Client: A tyrosine on a beta strand sits amid the site on this target, an HTH marR-type domain-containing protein from Clostridia.

The target sequence is: MTQGGNDYTFTTFEASDIMHRAASFCRASNSSHEYGNGESYTATEVHFLKYVVENPGISAIELAHSWNKTRAAATQMLTKLERSGLLYRGRERYNEKKVLYYPTEKGLELHEMHRSYDTENFGKFISYLEQRFTKEQIESAFQILQAYSDYHMQMDEFK

The starting minibinder, 91 residues long, is: MLREKLKELIEKVLNAPAKLAAFRPNIKSEDGEIEASFIIKLLKDGKLKAWVLPKDKKGEIYVSSIEVDLEKLSIEEIVERIIKELEELLS

The predicted pose of the binder on its target:
Amino acid sequence: MTQGGNDYTFTTFEASDIMHRAASFCRASNSSHEYGNGESYTATEVHFLKYVVENPGISAIELAHSWNKTRAAATQMLTKLERSGLLYRGRERYNEKKVLYYPTEKGLELHEMHRSYDTENFGKFISYLEQRFTKEQIESAFQILQAYSDYHMQMDEFK
Amino acid sequence: MLREKLKELIEKVLNAPAKLAAFRPNIKSEDGEIEASFIIKLLKDGKLKAWVLPKDKKGEIYVSSIEVDLEKLSIEEIVERIIKELEELLS
């Protein structure tokens, strides 16, 4: 018995629709923003940078998989970030064929500016949620969104 | 001067909210100056990870890293370990 009865207030079709609509609004917010260093970056670019900062030594393949991008798209984005001086490209001593990415000092500075901006801006949405939901409900919602990403990453690995 | 800068970098990581810092000095060698970058991160388990990223004359970066336990090594010992790793990459 995986769920007990089917007493959700929504159908599976309605849940799928909610997800597609949320994704549409998320994509629409991927406009460029100036983070105080005189340069502008899209949300996707700064979140790629954040992922490299959190995982120094990541490959284009790993990043593409984590963000549901093609290897070519991830490589193009990482190359752009490297040319902007935000990332290093390097190879490990024992695996010279594998290209890995690392943050620069400028990359760390931009990441901190992004973190500050995102904390303030997305924090307004979190405050909106807190007026309507408990902390536990909000935490569960983001855990479910993470599970969505994990599920699709796992399914891609079997292809 | 490199040792002093690496010590400062480690101290910055231990006191910084982001728990990660980077530094890119020019280092003198017999073949001229070599660009090298150092990245230091405080890991969730309390260990310190350091990456050494020298750039060769062709512009290629070869990376090596060490993980050290802050409970077992002084900052000075960690600096010497980082320098040894750089020297091994350059040899």

How do they meet?

Consultant: Every structure and binding effect here is computed rather than measured. That tyrosine, target Y88, lies against binder R24, S37, L53 and I61. Binder I39 and W51 cover target Y102, while the binder's fourth strand pairs with the target backbone at R91 and R93.

Client: Describe the predicted effect of the binder swaps R24Q+K41F+E60Q+I61F. R24 touches target Y88, K41 hydrogen-bonds to target E54's backbone, E60 forms a salt bridge with target R91, and I61 meets target Y88, G90 and the R91 backbone.

Consultant: Predicted affinity falls sharply, and no reliable binding arrangement emerges. Lost polar contacts and crowding by the new rings may both contribute, but no single swap can be blamed.

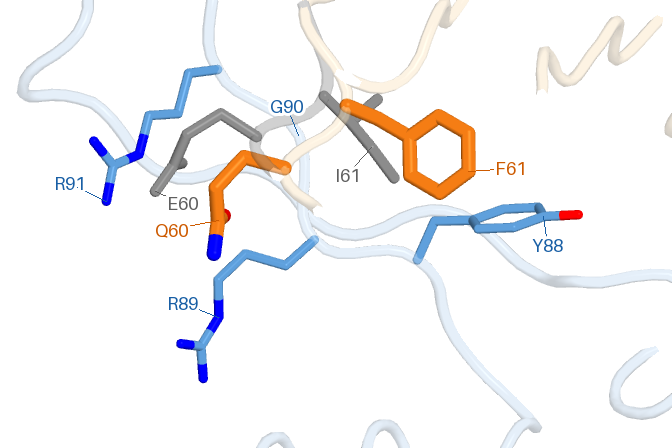
Binder I61F+E60Q beside target Y88, R89, G90 and R91, with old side chains gray, new ones orange and target residues blue. Here and below, any dashes link polar atoms that lie close in one sampled model; a bond that most other predictions lack is treated as absent in the text.

Client: Binder Y62 rests against target R91 and E96. Does Y62D undermine the baseline, our best design so far?

Consultant: Yes, predicted binding weakens, and the binder's placement becomes uncertain. Aspartate lacks the ring's broad packing surface and may repel target E96.

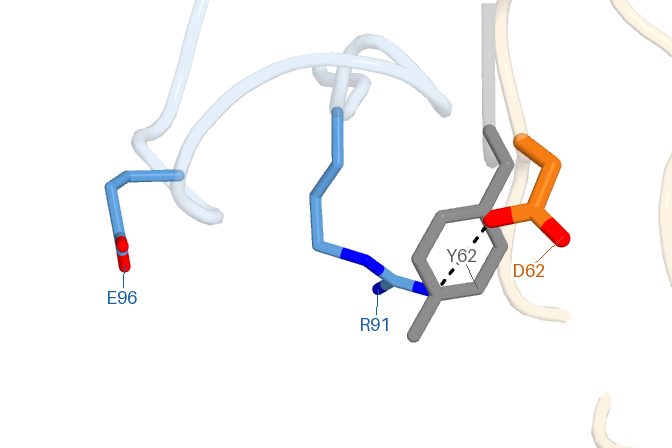
Binder Y62D with target R91 and E96.

Client: Which way does affinity move with L20E+I39W+L53M+E88Q? L20 touches target L108, I39 target Y102 and P103, and L53 both target tyrosines, while E88 bonds to target R93.

Consultant: Steeply downward in the prediction, with no trustworthy complex. A charge beside target L108 or an oversized ring near Y102 could be responsible.

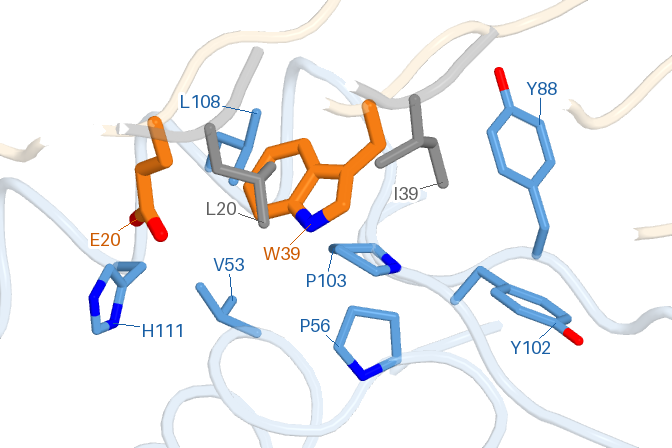
Binder I39W+L20E near target Y88, Y102, P103 and L108.

Client: What happens with A22I+S64A? A22, on the binder's first strand, grazes target E105 and L108, while S64 has no lasting contact.

Consultant: Predicted affinity rises, and this variant becomes the baseline. I22 nestles against target P103, T104, E105 and L108, probably filling space that alanine leaves empty. Binder K41 also trades its hydrogen bond for packing against target E54 and P56. A64 stays off the target, though an indirect contribution remains possible.

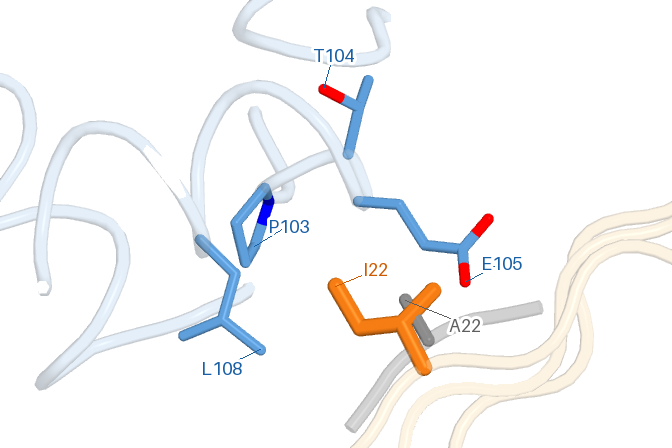
Binder A22I with target P103, T104, E105 and L108.

Client: Does A18L+I39M+Y62K+V63W undermine that baseline? A18 skims target L108, H111 and E112. I39 meets target Y102 and P103, Y62 target R91 and E96, and V63 target G90, Y102 and the R91 backbone.

Consultant: Yes, predicted binding suffers badly, and no dependable fit appears. Tryptophan may crowd the paired strands and lysine may repel target R91, but the effects cannot be separated.

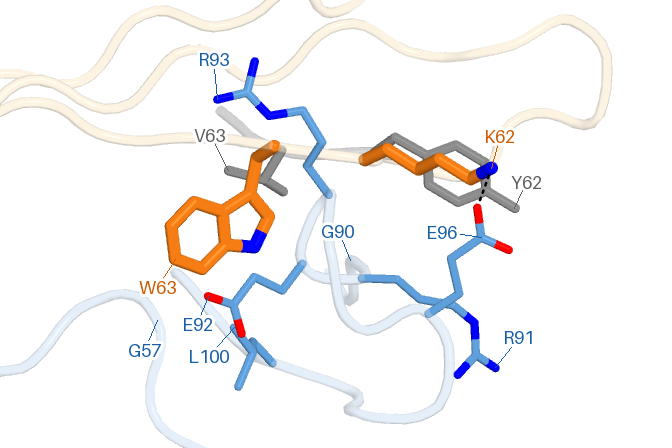
Binder V63W+Y62K near target G90, R91, R93 and E96.

Client: Binder K41 now lies along target E54 and P56. Where does K41Q take affinity?

Consultant: Downward, as modelled. Glutamine hydrogen-bonds to the backbone of target E54 but loses the packing. Lysine's long chain, with its positive charge near that glutamate, seems to be worth more.

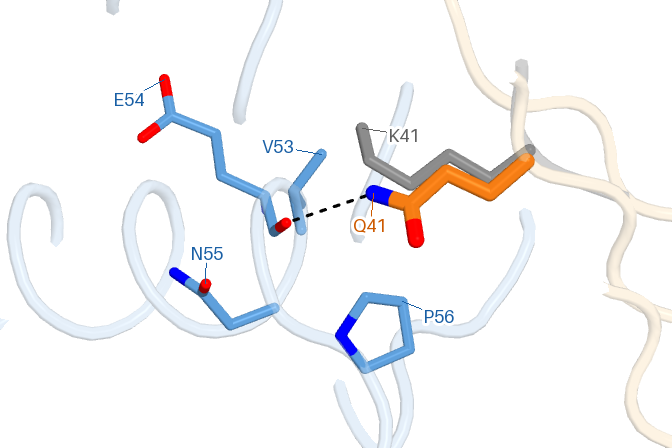
Binder K41Q with target V53, E54, N55 and P56.

Client: Describe the change with L20K+R24L. L20 sits against target V53, P103 and L108, and R24 only brushes target Y88 and E105.

Consultant: Predicted affinity drops a long way. Neither new residue holds a contact, the binder shifts, and its I22 loses target P103, T104 and E105. Putting a charge into a hydrophobic patch is the likelier cause, although R24L may share the blame.

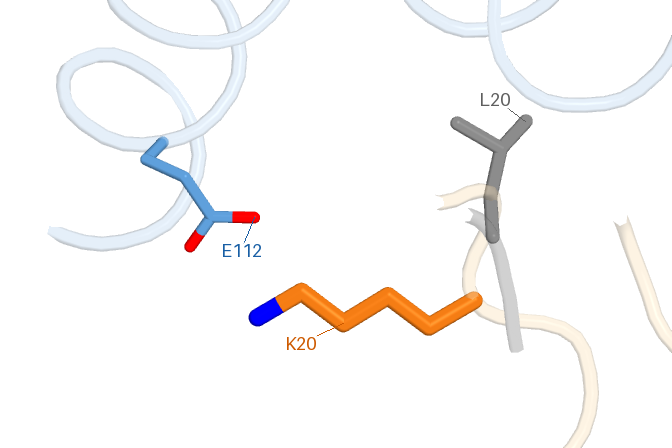
Binder L20K near target E112, with the old binder laid onto the new pose.

Client: Does P17L+I61D undercut the baseline? P17 lightly touches target E112 and R115, while I61 covers target Y88 and G90 and bonds to the R91 backbone.

Consultant: Yes, computed affinity declines. D61 keeps the backbone bond but loses the packing, L17 has no stable contact, and binder L20 leaves its patch. This suggests that strand pairing needs side-chain support, though neither swap is tested alone.

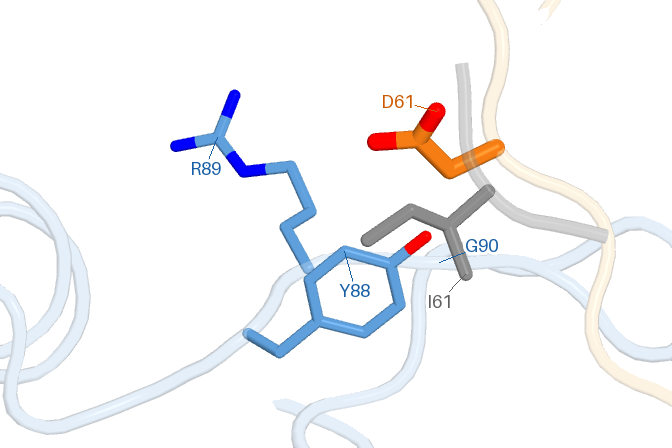
Binder I61D with target Y88, R89 and G90.

Client: Binder S37, on the second strand, both touches and hydrogen-bonds to target Y88. Which direction does affinity move with S37A?

Consultant: Upward, by prediction, so A37 joins the baseline. Alanine keeps the packing without the hydrogen bond. Perhaps that bond does not repay the cost of stripping water from serine's hydroxyl.

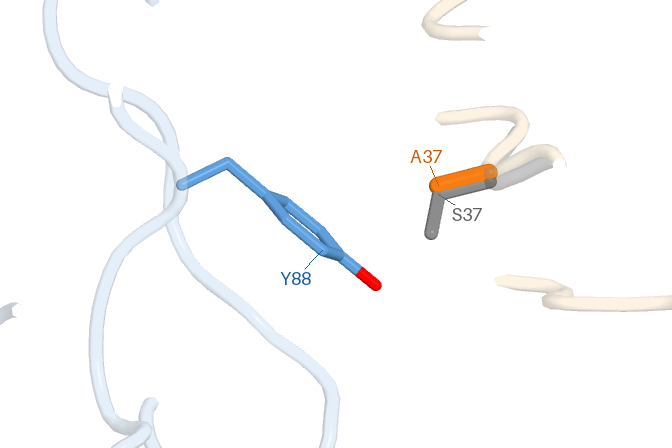
Binder S37A beside target Y88.

Client: What follows from L20Q+R24F+K41G+L53V? L20 contacts target V53, P103 and L108, and R24 grazes target Y88 and E105. K41 meets target E54 and P56, and L53 both target tyrosines.

Consultant: Predicted affinity falls heavily, leaving no credible docking. Shortening two packing side chains and making another polar plausibly removes too much support at once.

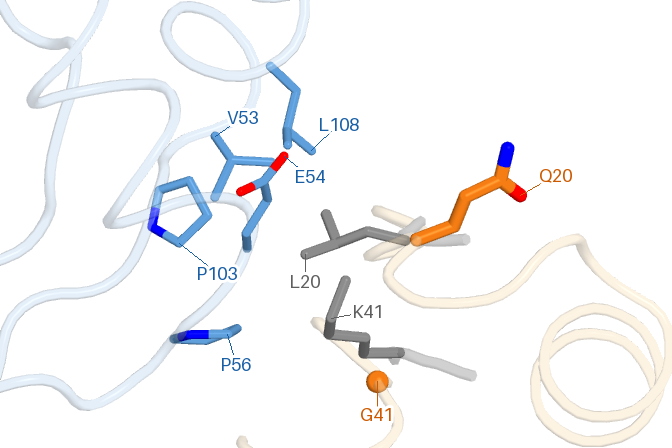
Binder L20Q+K41G with target V53, E54, P56, P103 and L108.

Client: Does I61L undermine what I61 does against target Y88, G90 and the R91 backbone?

Consultant: Yes, expected affinity is lower. Leucine retains the backbone bond and target Y88 but touches R89 instead of G90, and binder L53 loses target Y88. Isoleucine branches nearer the backbone, which probably suits this strand position better.

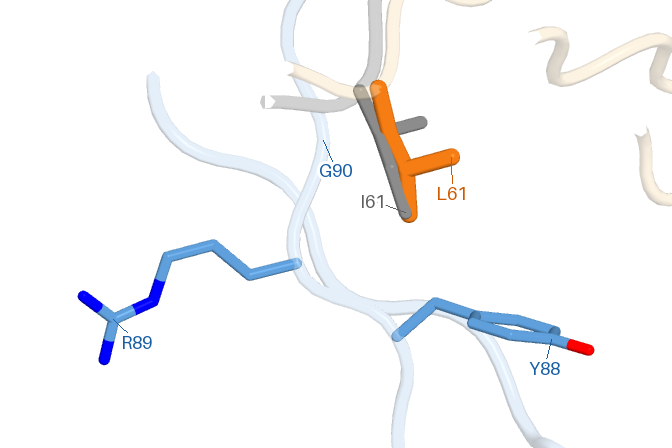
Binder I61L with target Y88, R89 and G90.

Client: Which way does I39V+Y62L move affinity? I39 presses on target Y102, and Y62 on target R91 and E96.

Consultant: Far downward in the prediction. V39 scarcely reaches target P103, and L62 only brushes target R91. Both smaller side chains appear to leave gaps.

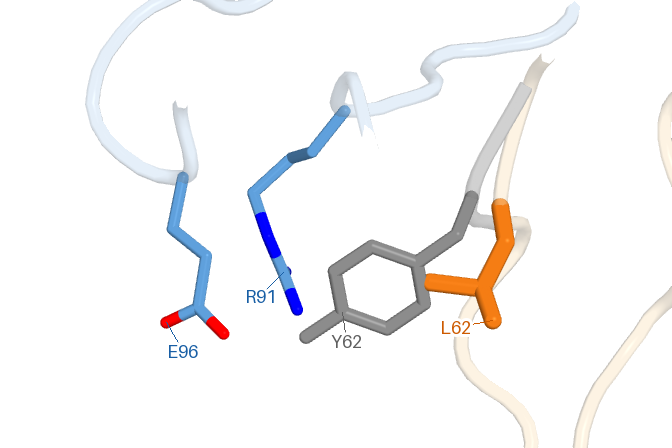
Binder Y62L with target R91 and E96.

Client: Describe the effect of E88K. E88, on the binder's second helix, hydrogen-bonds through its backbone to target R93.

Consultant: Predicted affinity holds about steady, and the baseline keeps E88. The bond survives, though binder L89 stops packing against target R93. A backbone contact presumably cares little about side-chain charge.

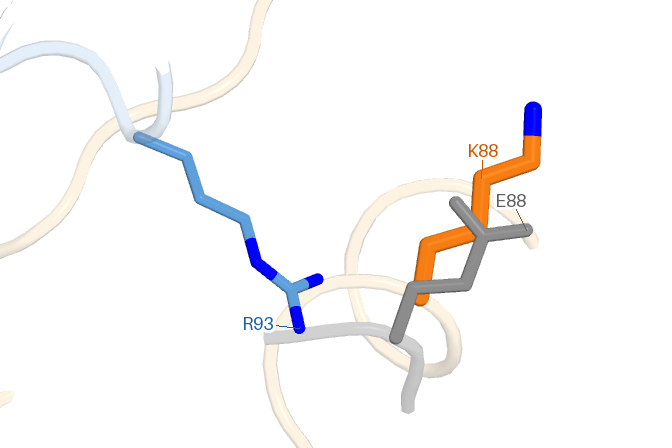
Binder E88K beside target R93.

Client: Does L20I+F23I+I39L+Y62W undermine the baseline? L20 meets target V53, P103 and L108, and F23 skims target E105. I39 touches target Y102, and Y62 target R91 and E96.

Consultant: No, it builds on it: predicted affinity improves, and all four swaps carry forward. L39 spans target P56, Y102 and P103, while W62 covers target R91, E92, R93 and E96. I20 keeps target V53 and L108, and I23 has no persistent contact. Broader packing by L39 and W62 is a reasonable explanation, though neither is isolated.

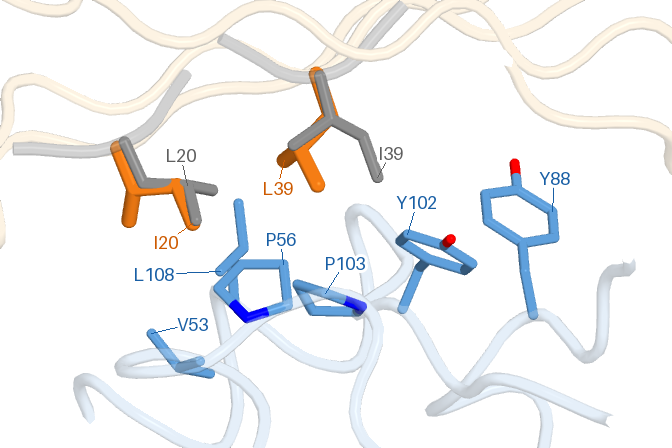
Binder L20I+I39L with target V53, P56, Y88, Y102, P103 and L108.

Client: With binder L39 against target P56, Y102 and P103, where does L39V send affinity?

Consultant: Downward, as computed, so leucine stays. Valine manages only a glancing touch on target P103, as in the earlier V39 variant. It seems too short for this spot.

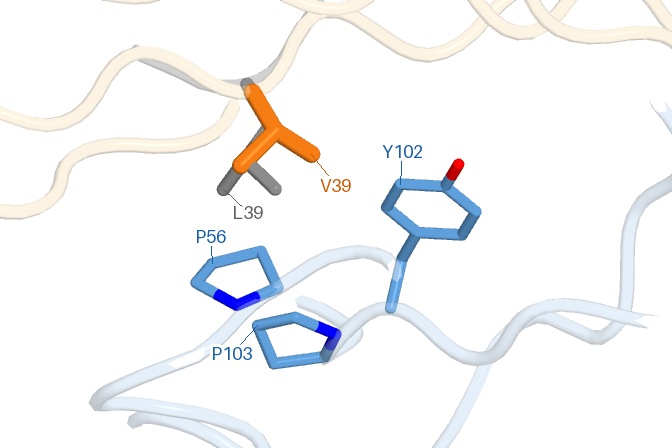
Binder L39V with target P56, Y102 and P103.

Client: What changes with K7E+K28P? K7 is on the binder's first helix and K28 in a loop, neither in regular contact with the target.

Consultant: Predicted affinity stays roughly level, and neither swap is kept. The new residues also lie off the interface, which likely explains it.

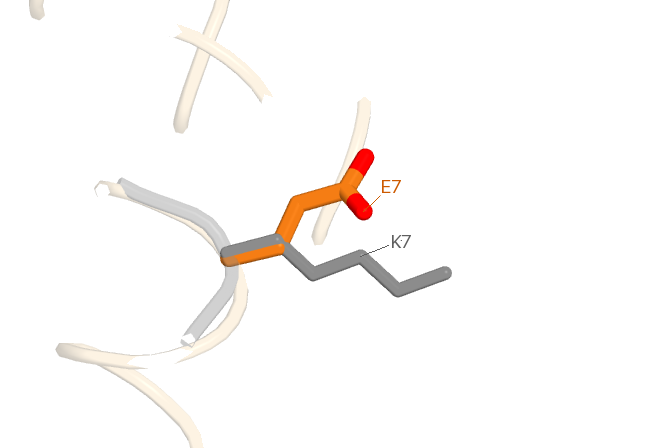
Binder K7E, with no target residue close enough to be drawn.

Client: Which design comes out best overall?

Consultant: The one carrying L20I+A22I+F23I+S37A+I39L+Y62W+S64A. It is predicted to bind far better than the start, with a confidently modelled interface.

Its sequence is: MLREKLKELIEKVLNAPAKIAIIRPNIKSEDGEIEAAFLIKLLKDGKLKAWVLPKDKKGEIWVASIEVDLEKLSIEEIVERIIKELEELLS

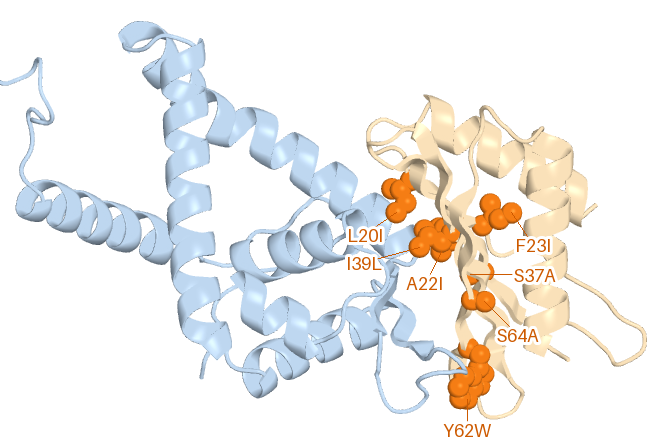
The final complex, with the target pale blue, the binder pale orange and side chains that differ from the start as orange spheres.

Client: So what does this target want from a binder?

Consultant: The predictions favor a strand paired with the backbone of target R91, supported by closely fitted hydrophobic side chains. On that binder strand, they favor isoleucine at 61 against target Y88 and G90, and a large aromatic at 62 along target R91 and the following loop. Elsewhere on the binder, they favor aliphatic residues at 20 and 22 around target L108, alanine at 37 against target Y88, leucine at 39 reaching target P56, Y102 and P103, and lysine at 41 along target E54 and P56.

Binder W51, L53 and V63 complete the cover of target Y102, and binder E60 keeps its salt bridge to target R91, though none is tested alone. The predictions argue against aspartate at binder position 62, leucine at 61, valine at 39 and glutamine at 41. Less certainly, since the evidence comes from combined swaps, they also discourage polar or charged residues at 20 and 61, and bulky rings at 39, 61 and 63.